Scientist: What is the target, and where does the binder sit?

Colleague: It is an ATP-binding cassette domain-containing protein from Alphaproteobacteria, possibly just one domain of it. The site is a set of largely hydrophobic strands, bordered by helices and loops.

Scientist: The target sequence is: MTLIQLRRLGIVSPRVLFQNLDLTIHETDRIGLIAGNGMGKTTLLRCLARQVEPGAGDIVARRGLRVGYVEQDVPVNLLDLPMTEAIRRALAPAEREANAWKIGLVLDMLDTPVEMRDRPLAALSGGWQRLALLARVWVTDPDVLLLDEPTNHLDLQRLAVLED

The starting design, a 73-residue minibinder, is: MVIIEGYSAPSPFESVLEAIELYGDEELKRLAEKHRDDPEKLYELLREYIEEKGGVSPNLLDPEEVIIFRKKN

Backbone model:
């Protein structure tokens, strides 16, 4: 089943990075995007996450499609929050009470020490920060998961655990 | 669920190596290791691989472009 269609997509920042990109993304696809130091990879991910408009062309997505974007670095507004609260805030306000149980489940599945869960993200190592960013997205039950600079071993190992 | 992984590499050479490591079959990986210090050969190997296997990459000769692979089963 087709979830997303890119139609003649173009990205410009600050120069044309690519154009006329046609790509159909089906349910259960695994897709890799690789680029040199620069701009095209993150910009494309953000376009898919609807955070940035493409420079040309269109992105057509299934109505109601849930897209989760695991950022490369912790957003500044989350750094002072405890890990648990940072994850809780990824849930829509109306869903937080009903879905709060998912937070404990995900952190348990990822073998997260209790002492890490109440510490501000700023006080955690990069590895624990990445775990928190992944958990934030996972609790929203996304149809599409976007990983920005996953480490080959740690982030992908954690994802494999969650997929089981 | 669809999973899309984005990677940046420090140089065009390392982008090609990373693409081969992440998405190449065993024969491509062996050939790439044999030529790991020859960027022109590696670009040629990857281009031929994508053309043969039907990958999506608009221009491998321009290192400022994004390489897109769809993983097979």
């Amino acid at each position: 089943m087709t979830l997303i269609q890119l139609r003649r997509l173009g990205i410009v920042s600050p120069r044309v990075l690519f154009q006329n990109l046609d790509l159909t993304i089906h349910e259960t696809d695994r897709i890799g995007l690789i680029a040199g130091n620069g701009m095209g990879k993150t910009t494309l991910l953000r376009c898919l996450a609807r955070q940035v408009e493409p420079g040309a062309g269109d992105i057509v997505a299934r109505r109601g499609l849930r897209v989760g974007y695991v950022e490369q670095d912790v957003p500044v507004n989350l750094l002072d929050l405890p890990m648990t609260e940072a994850i809780r805030r990824a849930l829509a306000p109306a869903e937080r009470e009903a879905n709060a149980w998912k937070i404990g489940l995900v952190l348990d599945m990822l073998d997260t020490p209790v002492e890490m869960r109440d510490r501000p993200l700023a006080a955690l190592s990069g590895g624990w920060q990445r775990l928190a960013l992944l958990a934030r997205v996972w609790v929203t039950d996304p149809d599409v998961l976007l990983l920005d600079e996953p480490t080959n071993h740690l982030d992908l190992q954690r994802l494999a655990v969650l997929e089981d | 669920m669809v999973i899309i992984e984005g990677y940046s590499a420090p140089s065009p050479f390392e982008s090609v190596l990373e693409a081969i490591e992440l998405y190449g079959d065993e024969e491509l990986k062996r050939l790439a290791e044999k030529h790991r210090d020859d960027p022109e050969k590696l670009y040629e190997l990857l281009r031929e691989y994508i053309e043969e296997k039907g990958g999506v990459s608009p221009n491998l000769l321009d290192p400022e472009e994004v390489i897109i692979f769809r993983k097979k089963n």

How do they meet?

Colleague: The binder's first strand runs between two target strands, making backbone hydrogen bonds to Ile31 and Leu33 on one side and Leu145 and Leu147 on the other. Its third strand pairs with target Gly32 and Ile34. All structures and outcomes here are computed, with changes in binding reflecting how a structure prediction model rates each interface. Each variant is compared with its parent, the best design so far.

Scientist: What happens with Pro10Val and Leu22Val?

Colleague: The variant ranks lower, so the starting design remains the parent. Binder Pro10, in a loop, only grazes target Asn37, and helical Leu22 only grazes Ile34. With the valines, the model cannot place the binder reliably. Such light contacts don't explain that, though losing a rigid proline could loosen the loop.

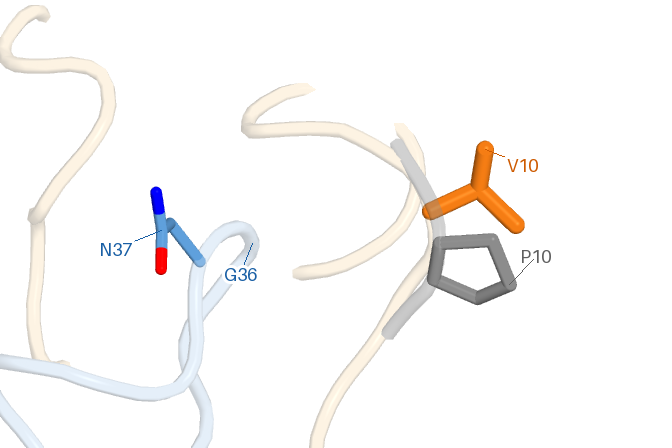
Pro10Val near target Gly36 and Asn37, with the old side chain gray, the new one orange and target residues blue. The close-ups each come from a single predicted structure, whose polar contacts are dashed; the text goes by what most predictions agree on, which may be fewer bonds.

Scientist: And Ser15Ala with Phe69Trp?

Colleague: That ranks higher and becomes the parent. In the binder's first helix, Ser15 lies against target Ala35 and hydrogen-bonds to the Gly36 backbone. Alanine gives up that bond but touches both Ile34 and Ala35, a nonpolar patch that may suit it. Trp69 keeps the backbone bond Phe69 makes to target Gly32. Neither mutation can be credited alone.

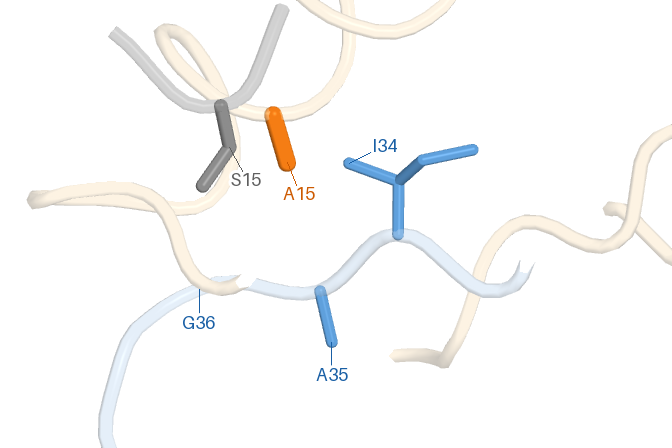
Ser15Ala beside target Ile34, Ala35 and Gly36.

Scientist: What about Gly6Ala, Ala15Ser and Asn59Val?

Colleague: Together they rank lower and are dropped. In the first strand, Ala6 keeps glycine's backbone bonds to target Leu147 and Glu149 and adds contact with Lys41 and Leu45. The restored Ser15 touches Ile34 but not Ala35, and Val59, in the second strand, loses asparagine's faint contact with target Leu21. Binder Ala9 also loses its backbone bond to Asn37. The cause can't be narrowed to one mutation.

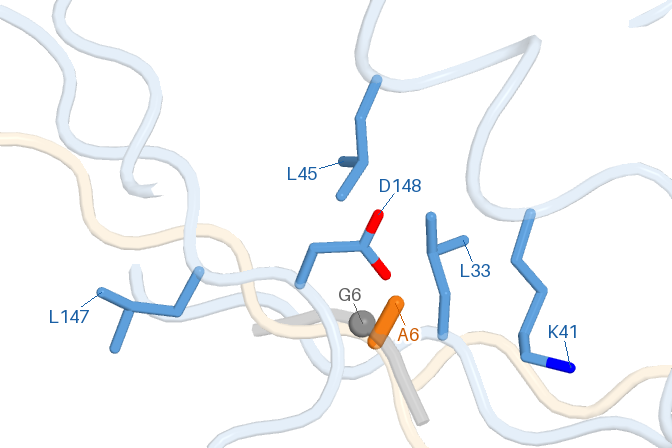
Gly6Ala among target Leu33, Lys41, Leu45 and Leu147.

Scientist: Suppose Gly6Ala is paired with Pro58Val.

Colleague: The parent stays, as this also ranks lower. Ala6 nestles against target Leu33, Lys41 and Leu45, and Val58 reaches Leu21, where proline has no lasting contact. Meanwhile, binder Ile4 loses Leu33, and Ser8 trades its hydrogen bond to Lys41 for one to Asn37. New packing may come at its neighbors' expense.

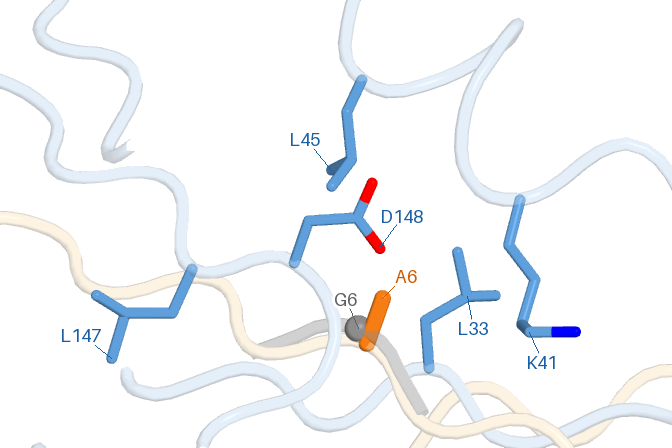
Gly6Ala with target Leu33, Lys41, Leu45 and Asp148.

Scientist: How do Met1Glu and Leu22Trp fare?

Colleague: They rank far lower and are discarded. Binder Met1 rests on target Trp138, Pro142 and Leu145. Glutamate keeps Trp138 but otherwise sits near Asp143 and Glu163, so it plausibly swaps hydrophobic packing for charge repulsion. Trp22 exchanges leucine's light touch on target Ile34 for contact with His153, and binder Ala19 loses Ile34 too.

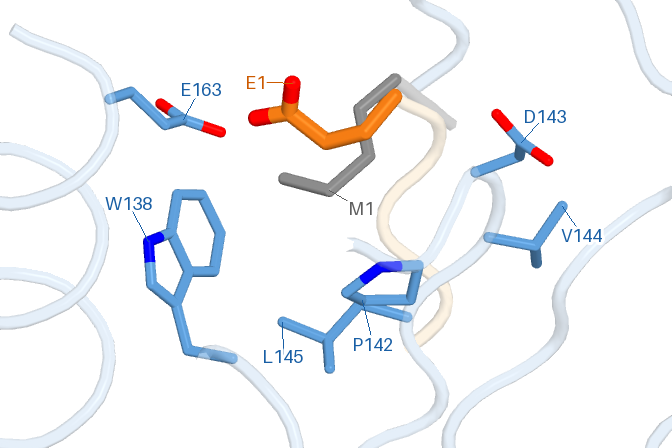
Met1Glu near target Trp138, Pro142, Asp143, Leu145 and Glu163.

Scientist: What of Met1Ile with Glu5Ile?

Colleague: This pair ranks far lower too, leaving the parent unchanged. No dependable binding arrangement emerges. In the parent, first-strand Glu5 forms a salt bridge with target Arg30 and touches Pro150. Isoleucine cannot make that bridge, and at position 1 it lacks methionine's flexible reach. Either could matter.

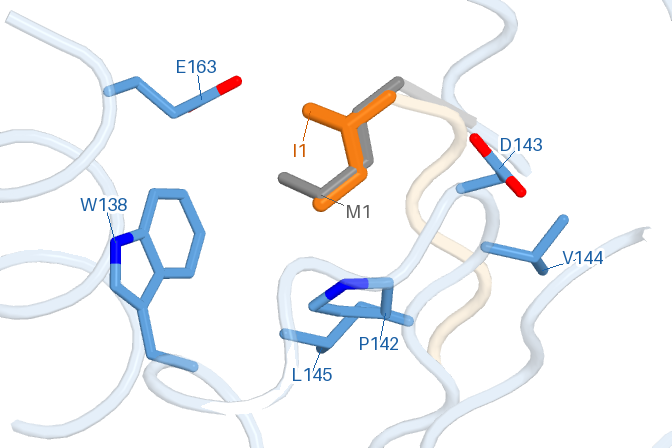
Met1Ile near target Trp138, Pro142 and Leu145.

Scientist: And Tyr7Met with Lys71Glu?

Colleague: It ranks lower, so neither is kept. In the first strand, Met7 preserves tyrosine's backbone bonds and its packing on target Ile34 and Pro150. Near the binder's tail, Glu71 gains a salt bridge to target Arg30 that lysine cannot make. However, binder Ile3 shifts toward Leu145, losing Arg30, Leu159 and its backbone bond to Asp29. That disturbance may outweigh the new charge pair.

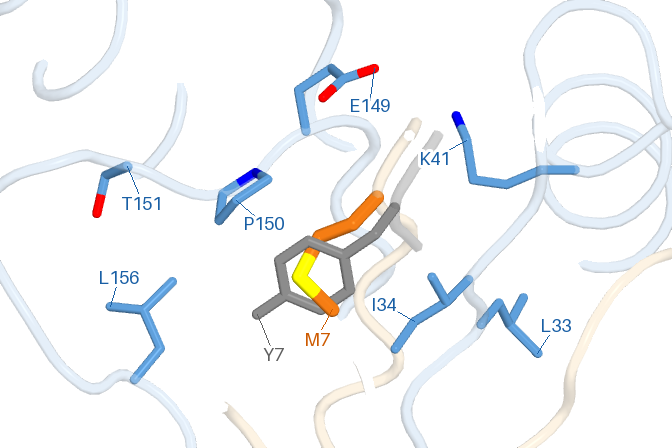
Tyr7Met beside target Leu33, Ile34 and Pro150.

Scientist: What do Met1Val and Val2Ile do?

Colleague: The result ranks lower and is set aside. Ile2, at the start of the first strand, retains valine's contacts and adds target Leu3 and His26. The short Val1 holds only Trp138, losing Pro142 and Leu145, and binder Ser8 loses its bond to Lys41. Every replacement of Met1 so far accompanies a fall, suggesting its long nonpolar side chain is useful, though it never changes alone.

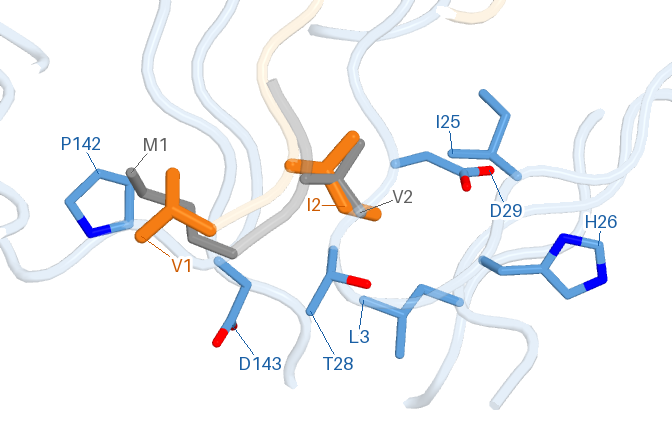
Val2Ile and Met1Val near target Leu3, Ile25, His26 and Pro142.

Scientist: How about Ile4Trp, Glu18Leu and Ile68Leu?

Colleague: The parent holds, since these rank lower. Binder Ile4 fits against target Ile31, Leu33 and Leu146. Tryptophan loses Leu33 but reaches Leu23, Ile25, Leu45 and Leu48. Helical Leu18 touches target Ile34 as glutamate does, while third-strand Leu68 loses Leu23. Binder Ala15 and Ala19 slip off Ala35 and Ile34, respectively. The bulky ring may push things out of place despite its wider reach.

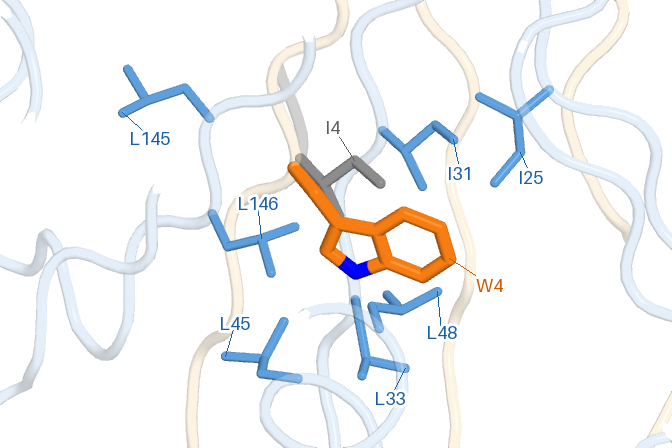
Ile4Trp among target Ile25, Ile31, Leu33, Leu45, Leu48 and Leu146.

Scientist: What comes of Glu5Ile, Ala15Pro and Ile67Ala?

Colleague: They rank far lower and go no further. The binder's placement becomes uncertain, and there are several possible reasons. Ile5 again removes the bridge to target Arg30, proline can disrupt the helix facing Ile34 and Ala35, and Ala67 shortens a third-strand side chain that lies on Ile34.

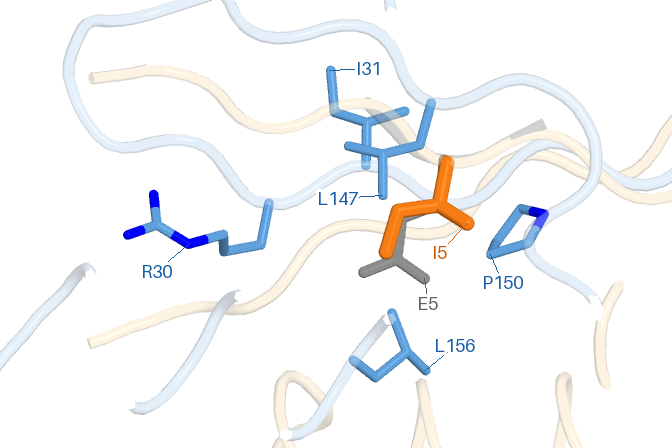
Glu5Ile near target Arg30, Ile31 and Pro150.

Scientist: And Ser11Val with Ile67Val?

Colleague: That combination ranks far lower and isn't retained. Binder Ser11, in a loop, just brushes target Gly36, while Ile67 both packs against Ile34 and bonds to its backbone. With the valines, the model finds no trustworthy arrangement. Trimming Ile67 may matter in this parent, but the contacts hardly explain so large a fall.

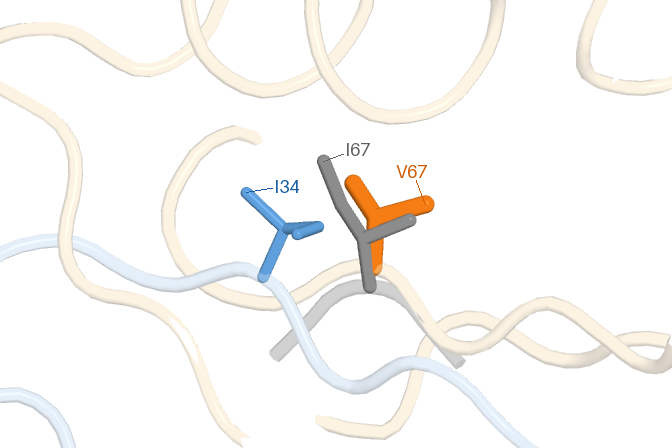
Ile67Val beside target Ile34.

Scientist: What happens when Pro58Val and Asn59Val are combined?

Colleague: This ranks far higher and is the new parent. Previously these second-strand positions hardly meet the target. Now Val59 makes backbone bonds to target Gly32 and Ile34 and packs against Leu33, while Val58 lightly touches Gly32 and Ile34. Binder Ser57 bonds to the Arg30 backbone, and Val56 lies on Arg30 and Ile31. The second strand takes over the edge the third strand held, although binder Ala15 and Ala19 lose some packing.

Valine favors strands, and replacing proline frees a backbone amide, which probably helps this pairing. Each mutation appears earlier in a lower-ranking variant, so they may need each other, though Gly6Ala in both of those clouds the comparison.

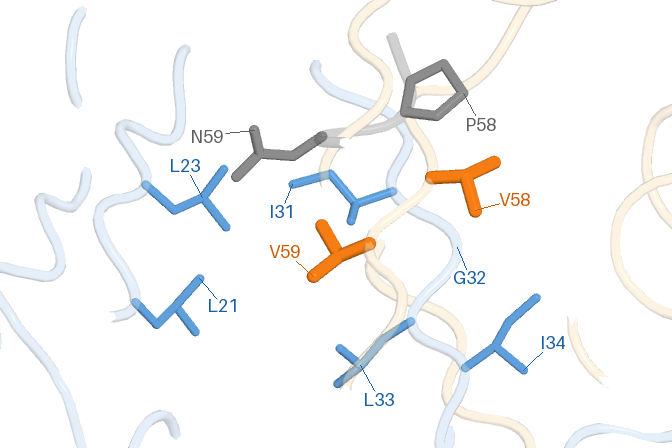
Asn59Val and Pro58Val along target Ile31, Gly32, Leu33 and Ile34, with the old binder laid onto the new pose.

Scientist: From there, what about Ile3Val and Leu60Glu?

Colleague: Far lower is where they rank, so the parent stands. First-strand Val3 keeps isoleucine's contacts, including target Arg30 and Leu159. Second-strand Leu60 covers target Ile34, whereas glutamate only skims Phe18. Binder Glu5 loses its salt bridge, and Val56 leaves Arg30 and Ile31. A charge probably suits this nonpolar surface poorly, although Val3 may contribute.

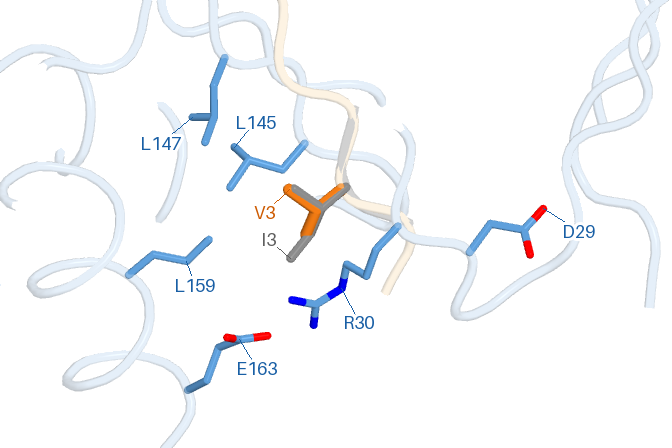
Ile3Val near target Asp29, Arg30 and Leu159.

Scientist: And Ile4Lys, Glu5Lys and Ser57Asn?

Colleague: The variant ranks far lower and is dropped. Asn57 keeps serine's backbone bonds to target Arg30 and Gly32, but both lysines lose their predecessors' backbone pairing and make only glancing contacts. The Arg30 salt bridge disappears, and binder Val2 loses its bond to Asp143. Positive charges in a hydrophobic groove and near an arginine likely unseat the first strand.

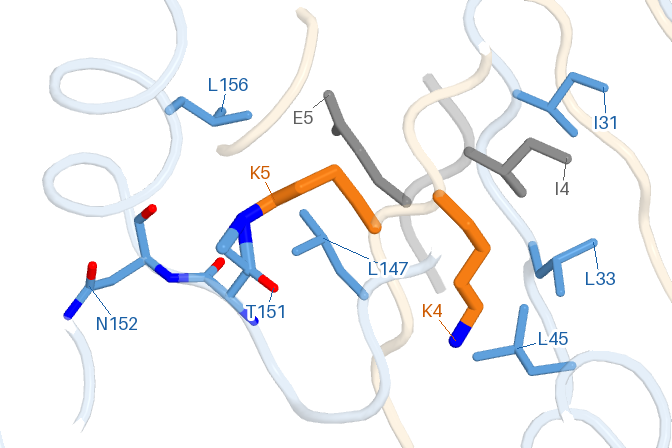
Ile4Lys and Glu5Lys near target Ile31, Leu33, Leu45 and Leu147.

Scientist: How do Gly6Ala, Ile67Arg and Trp69Phe compare with the parent?

Colleague: They rank higher, and all are carried forward. Ala6 keeps its backbone bonds and adds packing on target Leu33, Lys41 and Leu45. Binder positions 67 and 69 make no persistent target contact before or after. Binder Arg70 gains Leu23, while Ala9 loses its bond to Asn37. Alanine's methyl may help in this arrangement, but it also appears in lower-ranking variants, and the other mutations could act indirectly.

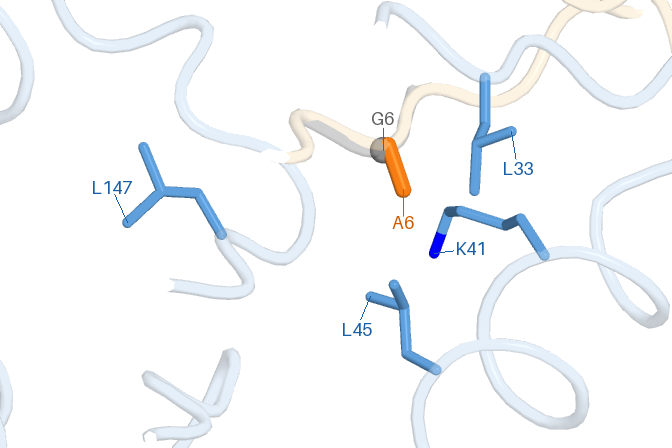
Gly6Ala among target Leu33, Lys41, Leu45 and Leu147.

Scientist: What about Val56Asp, Val58Tyr and Pro63Arg?

Colleague: Those rank far lower, and the parent is kept. In the parent, Val56 lies on target Arg30 and Ile31, Val58 grazes Gly32, and loop residue Pro63 rests on Leu17. None of the replacements holds a stable contact. Adding charge and bulk in and around the second strand probably spoils its fit.

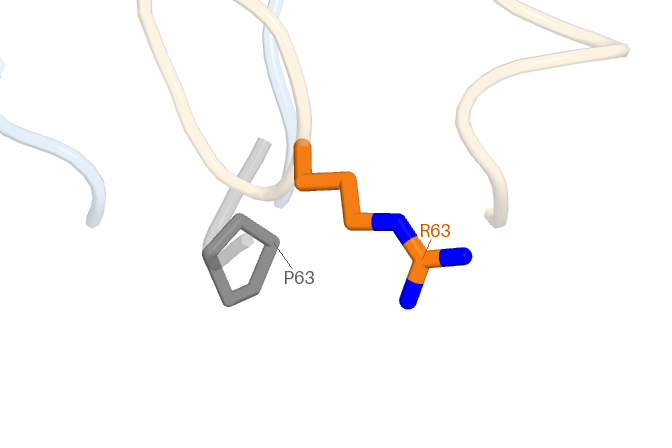
Pro63Arg, with the old binder laid onto the new pose and no target residue close enough to draw.

Scientist: Which design is best overall?

Colleague: The one carrying Gly6Ala, Ser15Ala, Pro58Val, Asn59Val and Ile67Arg, with position 69 back to phenylalanine. It ranks far higher than the start, and its predicted interface is confident. Its sequence is: MVIIEAYSAPSPFEAVLEAIELYGDEELKRLAEKHRDDPEKLYELLREYIEEKGGVSVVLLDPEEVRIFRKKN

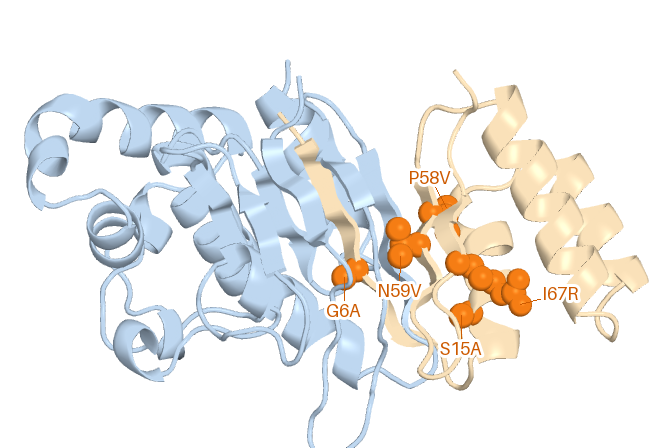
The final complex, with the target pale blue, the binder pale orange and side chains that differ from the start as orange spheres.

Scientist: So what does this target want from a binder?

Colleague: The predictions favor backbone pairing, supported by nonpolar side chains of suitable size. The binder's first strand carries much of the interface, with Met1 on target Trp138, Pro142 and Leu145, then Val2, Ile3 and Ile4 along the hydrophobic groove. Glu5 pairs with target Arg30, a small residue at position 6 fits by Lys41 and Leu45, and Tyr7 covers Ile34 and Pro150.

They also favor a second strand along target Arg30 to Gly36, with valines at binder positions 58 and 59 and nonpolar Val56, Leu60 and Leu61 alongside. Since the mutations come in groups, the cautions are inferences. The predictions argue against replacing Met1 or Glu5, putting tryptophan or lysine at position 4, and placing acidic residues at 56 or 60. Extra contacts alone don't ensure a higher rank.